Side-chain preferences of a minibinder against a PilZ domain-containing protein

The surface covered by the binder was a largely hydrophobic patch, rich in methionine and bordered by polar and charged side chains, where helices, loops and the edge of a strand came together. It belonged to a PilZ domain-containing protein from Thermodesulfobacteriota, and the binder was a helical miniprotein of 63 residues. All structures and binding outcomes here came from computation, and none was measured.

Target sequence: MTEKRHYERVRFVEQAQVHCGDNIYSCMVTDISLKGCLLEFEQENLEQLCSDQSCEITLQLKGSDIVLRFEANTTHTHLHTVGFQFKSMPPESMTHLRRLLELNTGNPEEIDRELNYMMKQFMH

Starting binder sequence: QLTFEWEAIVVLYQLLKASSPEEIRYYVKELEEERGVSLEEIIEFLEEVGDENSKKILAVLRQ

This is the structural model for those sequences.
């Protein structure tokens, strides 16, 4: 089944940490969008630790002091990869996320259209 | 510091693009009434962003 995406996804390979309950896991971000991200872990079976609870994702941008923080829920698990949908974040995380997507896509108008699309999904 | 629900963040970013007082009032109303974001928090967010349009929006809100 071919998935039709509503949000620009950028391949973005950076180290991240996920905090679920009392456990902290090191992982790699492989794809990121305005709505969520894909994280790749060294081990399988991580879906049960993230099930039914929100997790905190911490991503430090390489070569800077910028840290992106997200609270997110799992959406999909396949082998070593777990998809997350963002629930909340500091505004600074969205600012940096938007800039990251704009720079990597070269298309700020598309990112703006995605933001408009998101808003229309929950405002009316 | 400040942390907002994802939906509120999206509306805050639409507010940043607002071009008229009517749009500004529309988004501020949504934030206050539906997303639990106070006017004080909206002002703090706009001050933190600090770009040219945020300053215009602040001027409208302070009148």
């Amino acid at each position: 089944m071919t998935e039709k995406r509503h949000y620009e996804r950028v391949r973005f390979v950076e180290q991240a940490q996920v905090h679920c309950g009392d456990n902290i896991y090191s992982c790699m971000v492989t794809d990121i969008s305005l709505k969520g991200c894909l994280l790749e872990f060294e081990q399988e079976n991580l879906e049960q630790l993230c099930s039914d609870q929100s997790c905190e994702i911490t991503l430090q941008l390489k070569g800077s002091d910028i840290v992106l923080r997200f609270e997110a829920n799992t959406t999909h698990t396949h082998l070593h990869t777990v998809g997350f949908q963002f629930k909340s974040m500091p505004p600074e995380s969205m600012t940096h996320l938007r800039r990251l997507l704009e720079l990597n896509t070269g298309n700020p108008e598309e990112i703006d259209r995605e933001l408009n699309y998101m808003m229309k999904q929950f405002m009316h | 510091q400040l942390t907002f629900e994802w939906e509120a963040i999206v509306v805050l970013y639409q507010l940043l693009k607002a071009s008229s007082p009517e749009e500004i009032r529309y988004y501020v109303k949504e934030l206050e009434e539906e997303r639990g974001v106070s006017l004080e928090e909206i002002i703090e967010f706009l001050e933190e962003v600090g770009d040219e349009n945020s300053k215009k929006i602040l001027a409208v809100l302070r009148q």

In the starting model, the binder's opening loop and the beginning of its first helix ran alongside target Lys87 and Met89, forming backbone hydrogen bonds. That helix then lay between target Pro91, Met94, Thr95 and Arg98 on one side and Leu115, Met118, Met119 and Phe122 on the other. The binder's second helix covered target Met119, Phe122 and Met123. Each variant was compared with the parent sequence, meaning the best design up to that point.

With E5W, computed binding went down. Binder Glu5, in the opening loop, had only grazed target Lys87 and Ser88, and the tryptophan variant could not be placed reliably on the target. So light a contact did not explain the loss, though a large ring may have been awkward beside the backbone pairing. The edit was dropped.

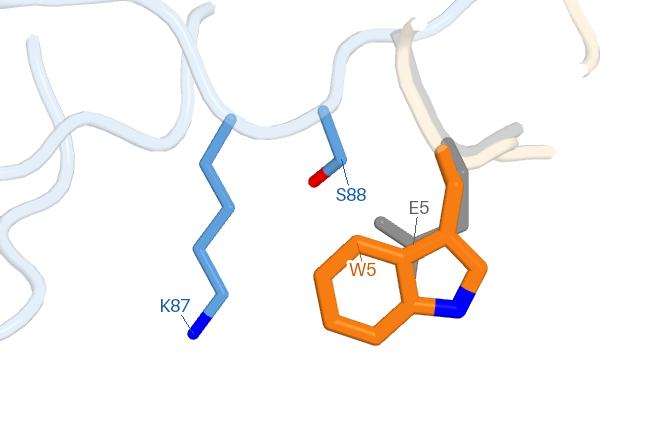
E5W near target Lys87 and Ser88, with the old side chain in gray, the new one in orange and target residues in blue. These views use one predicted model apiece and draw its polar contacts as dashes; a bond that most other predictions lack is treated as absent in the text.

I9F left predicted affinity about the same. Binder Ile9, in the first helix, had rested against target Met89, Pro91 and Met94, and phenylalanine kept only Pro91 and Met94. Elsewhere, binder Leu2, Trp6 and Tyr13 reached target Pro91, Tyr7 and Leu115, respectively, while binder Val11 and Arg35 stopped resting on target Phe122 and Tyr13 lost its hydrogen bond to target Thr95. These gains and losses may have cancelled, and Ile9 stayed.

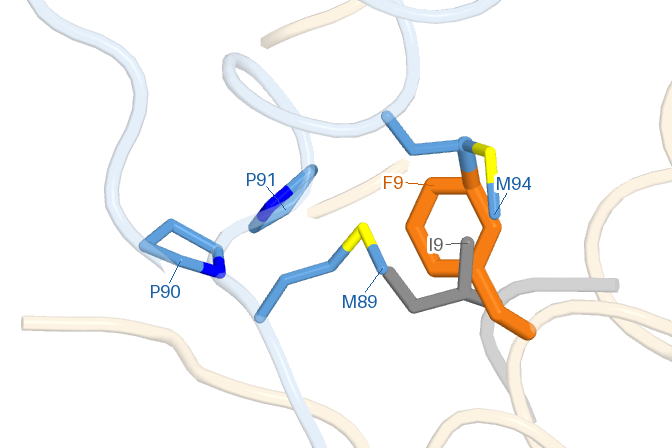
I9F with target Met89, Pro90, Pro91 and Met94.

R35E was strongly disfavored by the calculation. Binder Arg35, in the second helix, had lain against target Phe122 and hydrogen-bonded to its backbone. With glutamate there was no dependable model of the complex. A carboxylate cannot donate a hydrogen bond to a backbone carbonyl, which plausibly contributed to the loss. Arginine was retained.

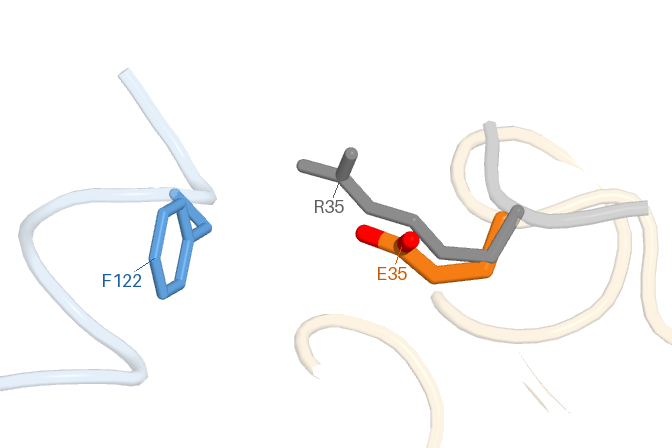
R35E beside target Phe122.

Predicted affinity was far lower for F4N. Binder Phe4, in the opening loop, had covered target Pro91 while its main chain hydrogen-bonded to that of target Met89. The asparagine variant had no well-defined binding position. Since asparagine offers the same backbone groups, the likelier cause was the missing ring, a good partner for proline that may also have steadied the loop. Phe4 remained.

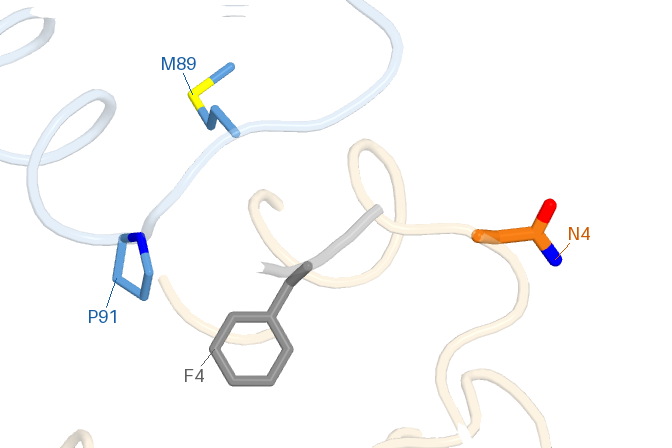
F4N with target Met89 and Pro91, the variant laid onto the earlier design's pose.

The edit W6E was predicted to be harmful. Binder Trp6, early in the first helix, had sat among target Lys35, Phe86, Lys87, Met118 and Phe122. It also hydrogen-bonded to the backbone of target Leu34 and paired main chain to main chain with Lys87. Glutamate left the binder's placement uncertain. Despite the nearby lysines, this pocket appeared to need a hydrophobic filling, and burying a charge is costly. The edit was not kept.

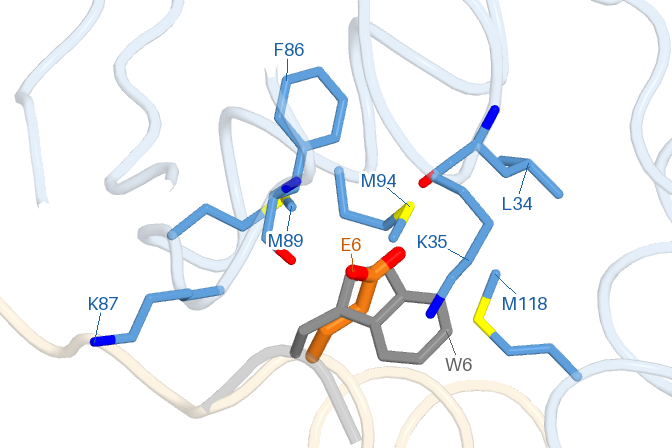
W6E among target Leu34, Lys35, Phe86, Lys87, Met89, Met94 and Met118.

V10Y sent computed binding sharply down. Binder Val10, in the middle of the first helix, had nestled against target Met118, Met119 and Phe122. No trustworthy arrangement emerged with tyrosine, whose long, rigid side chain was probably too large for a place where the helices met closely. The parent sequence kept valine.

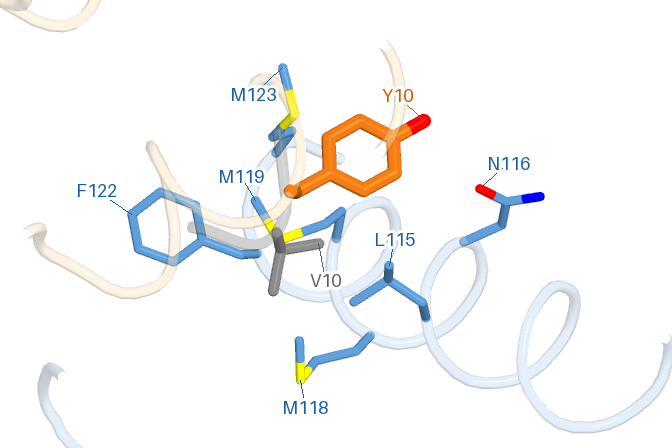
V10Y facing target Leu115, Asn116, Met118, Met119, Phe122 and Met123.

The calculation heavily disfavored Y27K. Binder Tyr27, in the second helix, had leaned on target Met119, and the lysine variant was not docked with any certainty. Aromatic rings associate well with methionine, so exchanging one for a flexible, charged chain may have uncovered that side chain or loosened the binder's own fold. Tyr27 was left in place.

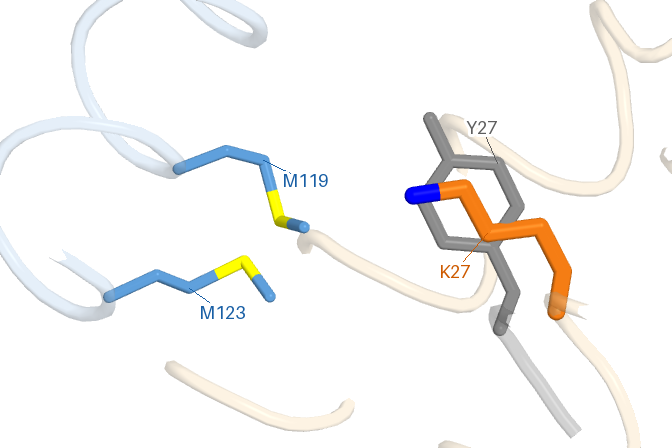
Y27K near target Met119 and Met123.

R35D gave a much lower predicted affinity. Again the binder gave up the arginine that touched target Phe122 and bonded to its backbone, and again the modelled complex was unreliable. Aspartate is shorter than glutamate and equally unable to donate that bond. The two acidic variants could not separate the importance of charge from that of reach or hydrogen bonding. Arg35 stayed.

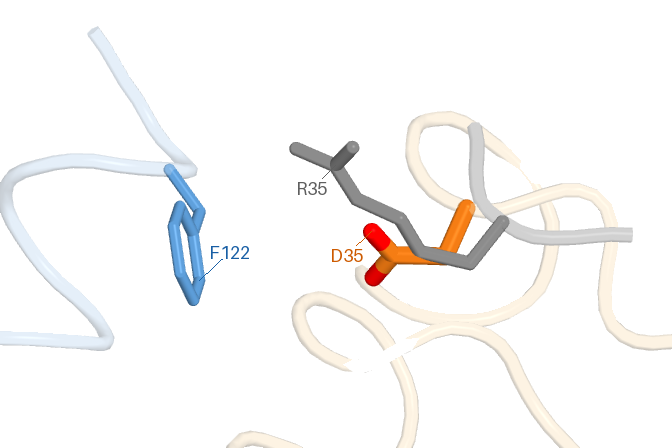
R35D beside target Phe122.

Y13K was predicted to be very harmful. Binder Tyr13, in the first helix, had contacted target Met94 and Arg98 and hydrogen-bonded to Thr95. Lysine yielded no convincing bound structure. Its positive charge would have been close to Arg98, which suggested repulsion as one cause, and the edit was discarded.

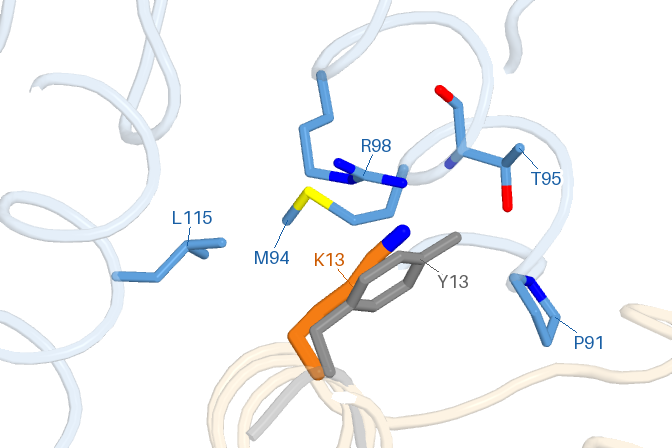
Y13K with target Pro91, Met94, Thr95, Arg98 and Leu115, the variant laid onto the earlier design's pose.

With W6F, computed binding went up. Phenylalanine at binder position 6 kept the backbone pairing with target Lys87 and the contacts with Lys35, Phe86, Lys87 and Met118. It lost tryptophan's hydrogen bond to Leu34 and its contact with Phe122, but made nonpolar contact with Leu34, Met89 and Met94. The smaller ring seemed to settle toward the methionines, and the side-chain hydrogen bond appeared dispensable. This variant became the parent sequence.

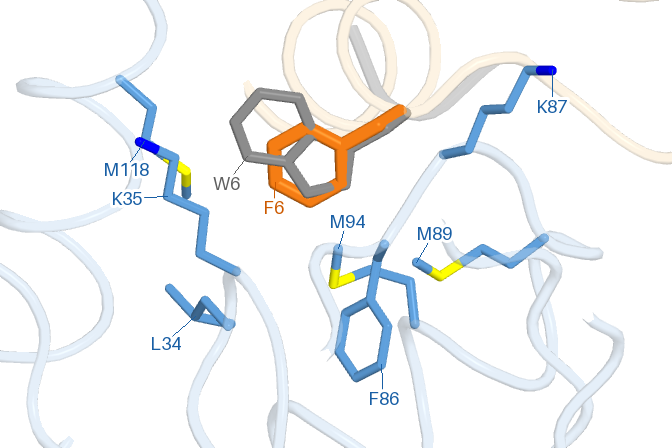
W6F among target Leu34, Lys35, Phe86, Lys87, Met89, Met94 and Met118.

Q14V, made on that parent, was favored by the calculation. Binder Gln14, in the first helix, had by then lost its starting hydrogen bond to the backbone of target Leu115 and simply touched Asn116 and Met119. Valine kept those neighbors and added nonpolar contact with Leu115, although binder Val11 parted from target Met123. A compact hydrophobic group probably suited this spot better than an amide with no bond to the target. The parent sequence now carried W6F/Q14V.

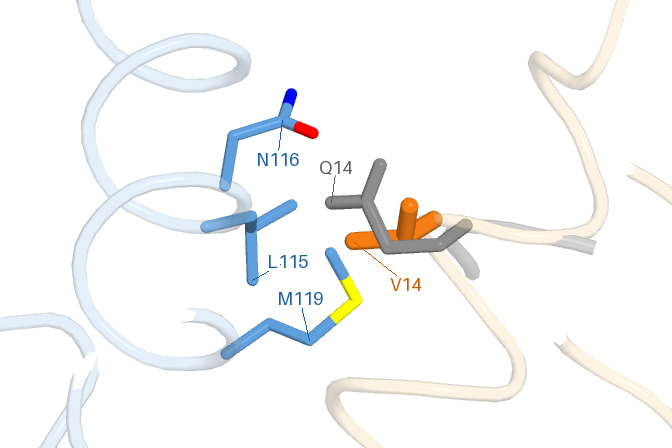
Q14V against target Leu115, Asn116 and Met119.

For I9Y, computed binding went down steeply. Binder Ile9 had still been lying against target Met89, Pro91 and Met94, whereas the tyrosine variant found no secure position. Phenylalanine had been tolerated here, so the added hydroxyl, cramped or left without a partner, was a plausible cause. The two rings were tried on different parents, however, which weakened the comparison. Ile9 was retained.

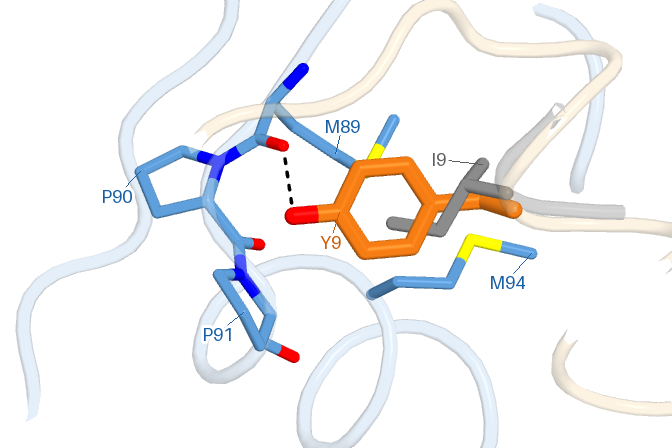
I9Y with target Met89, Pro90, Pro91 and Met94.

The reversal F6W made no clear difference to predicted affinity. Tryptophan at binder position 6 regained the hydrogen bond to the target Leu34 backbone and the contact with Phe122, while giving up phenylalanine's nonpolar contacts with Leu34 and Met89. With Val14 present, either ring appeared to serve, so the earlier advantage of phenylalanine was perhaps dependent on the surrounding sequence. The parent sequence kept Phe6.

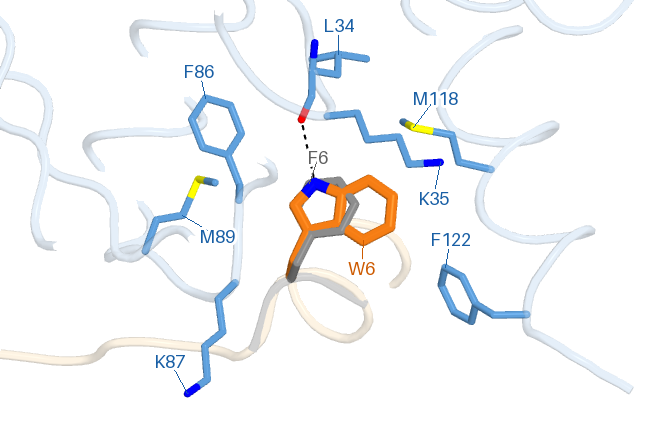
F6W among target Leu34, Lys35, Phe86, Lys87, Met89, Met118 and Phe122.

Y26F was predicted to be harmless, though no help either. Binder Tyr26, in the second helix, had rested on target Met123, and phenylalanine did likewise. The hydroxyl thus seemed to add little to this contact between ring and methionine. With nothing gained, the edit was not carried forward.

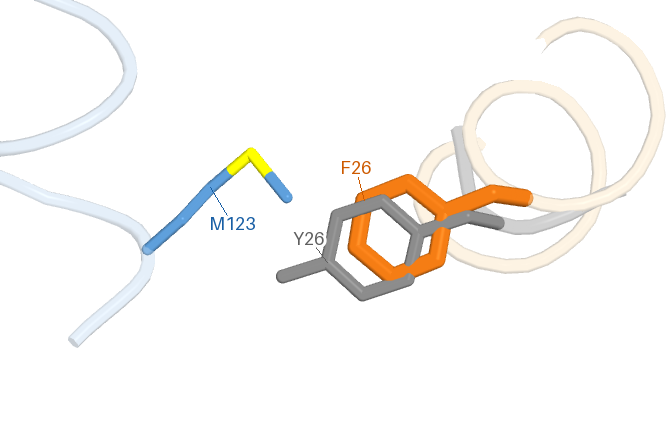
Y26F beside target Met123.

Predicted affinity was lower with V14M. Methionine at binder position 14 touched target Leu115, Asn116 and Met119, just as valine had, while target Phe122 gained contact with binder Phe6 and lost it with Val11. Those contacts did not readily explain the decline. Since glutamine had also fared worse than valine, the site may have preferred a short, branched side chain to a long, flexible one. Val14 remained.

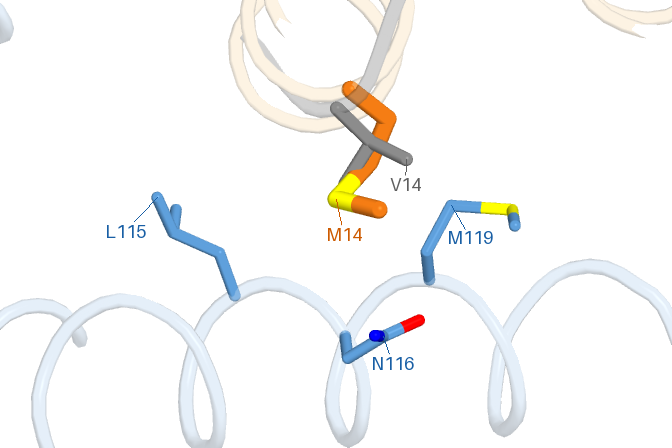
V14M against target Leu115, Asn116 and Met119.

Y13Q raised computed binding by a large margin. In the parent sequence, binder Tyr13 had touched target Met94 and Arg98 and hydrogen-bonded to Thr95 and the backbone of Pro91. Glutamine gave up the Pro91 bond, kept Met94 and the Thr95 bond, reached Leu115, and hydrogen-bonded to Arg98 through both its side chain and its backbone. Nearby, binder Leu12 met target Pro91 and binder Lys17 met target Arg98, while Val14 lost touch with target Asn116. A slim, neutral amide, able to both donate and accept hydrogen bonds, probably suited this polar rim better than a bulky ring or a positive lysine. The edit was kept.

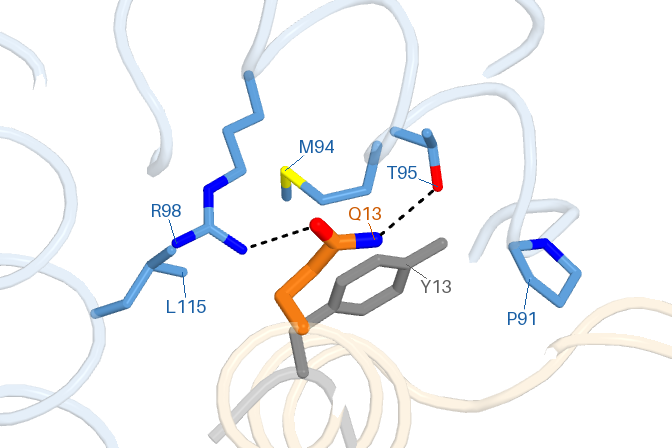
Y13Q with target Pro91, Met94, Thr95, Arg98 and Leu115.

The best design overall was therefore W6F/Y13Q/Q14V. Its predicted affinity was far higher than that of the starting binder, and its interface was modelled with confidence.

Final binder sequence: QLTFEFEAIVVLQVLLKASSPEEIRYYVKELEEERGVSLEEIIEFLEEVGDENSKKILAVLRQ

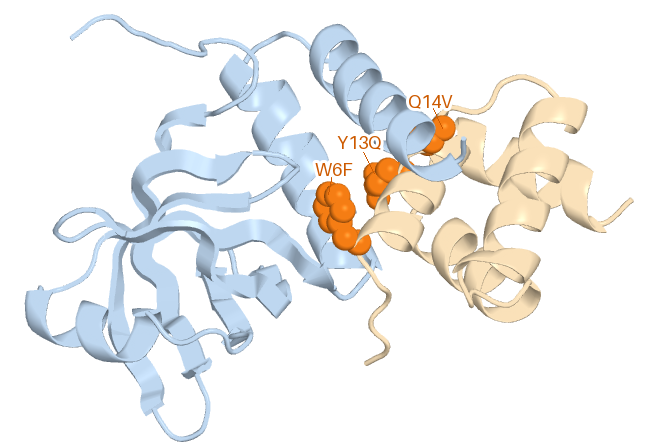
The whole final complex, with the target in pale blue, the binder in pale orange and the side chains that differ from the start as orange spheres.

The predictions favored a binder that paired its backbone with target Lys87 and Met89 and set hydrophobic side chains of the appropriate size beside that pairing. They favored phenylalanine at binder position 4 over target Pro91, phenylalanine or tryptophan at 6 in the pocket by target Phe86 and Met118, and isoleucine or phenylalanine at 9. Compact valines suited positions 10 and 14, along the target helix bearing Leu115 and Met119. Aromatic rings at 26 and 27 covered target Met123 and Met119. The preferred polar contacts came from glutamine at 13, facing target Thr95 and Arg98, and arginine at 35, reaching the backbone of target Phe122.

The calculation argued against acidic residues at binder positions 6 and 35, lysine at 13 or 27, asparagine at 4, tryptophan at 5, tyrosine at 9 or 10, and methionine at 14. Like charges remained close together at binder Lys17 and target Arg98, and at binder Glu48 and target Glu92, but no variant tested whether relieving them would help. Overall, the predictions favored a closely fitted hydrophobic center, with hydrogen-bonding side chains placed where the target offered them partners.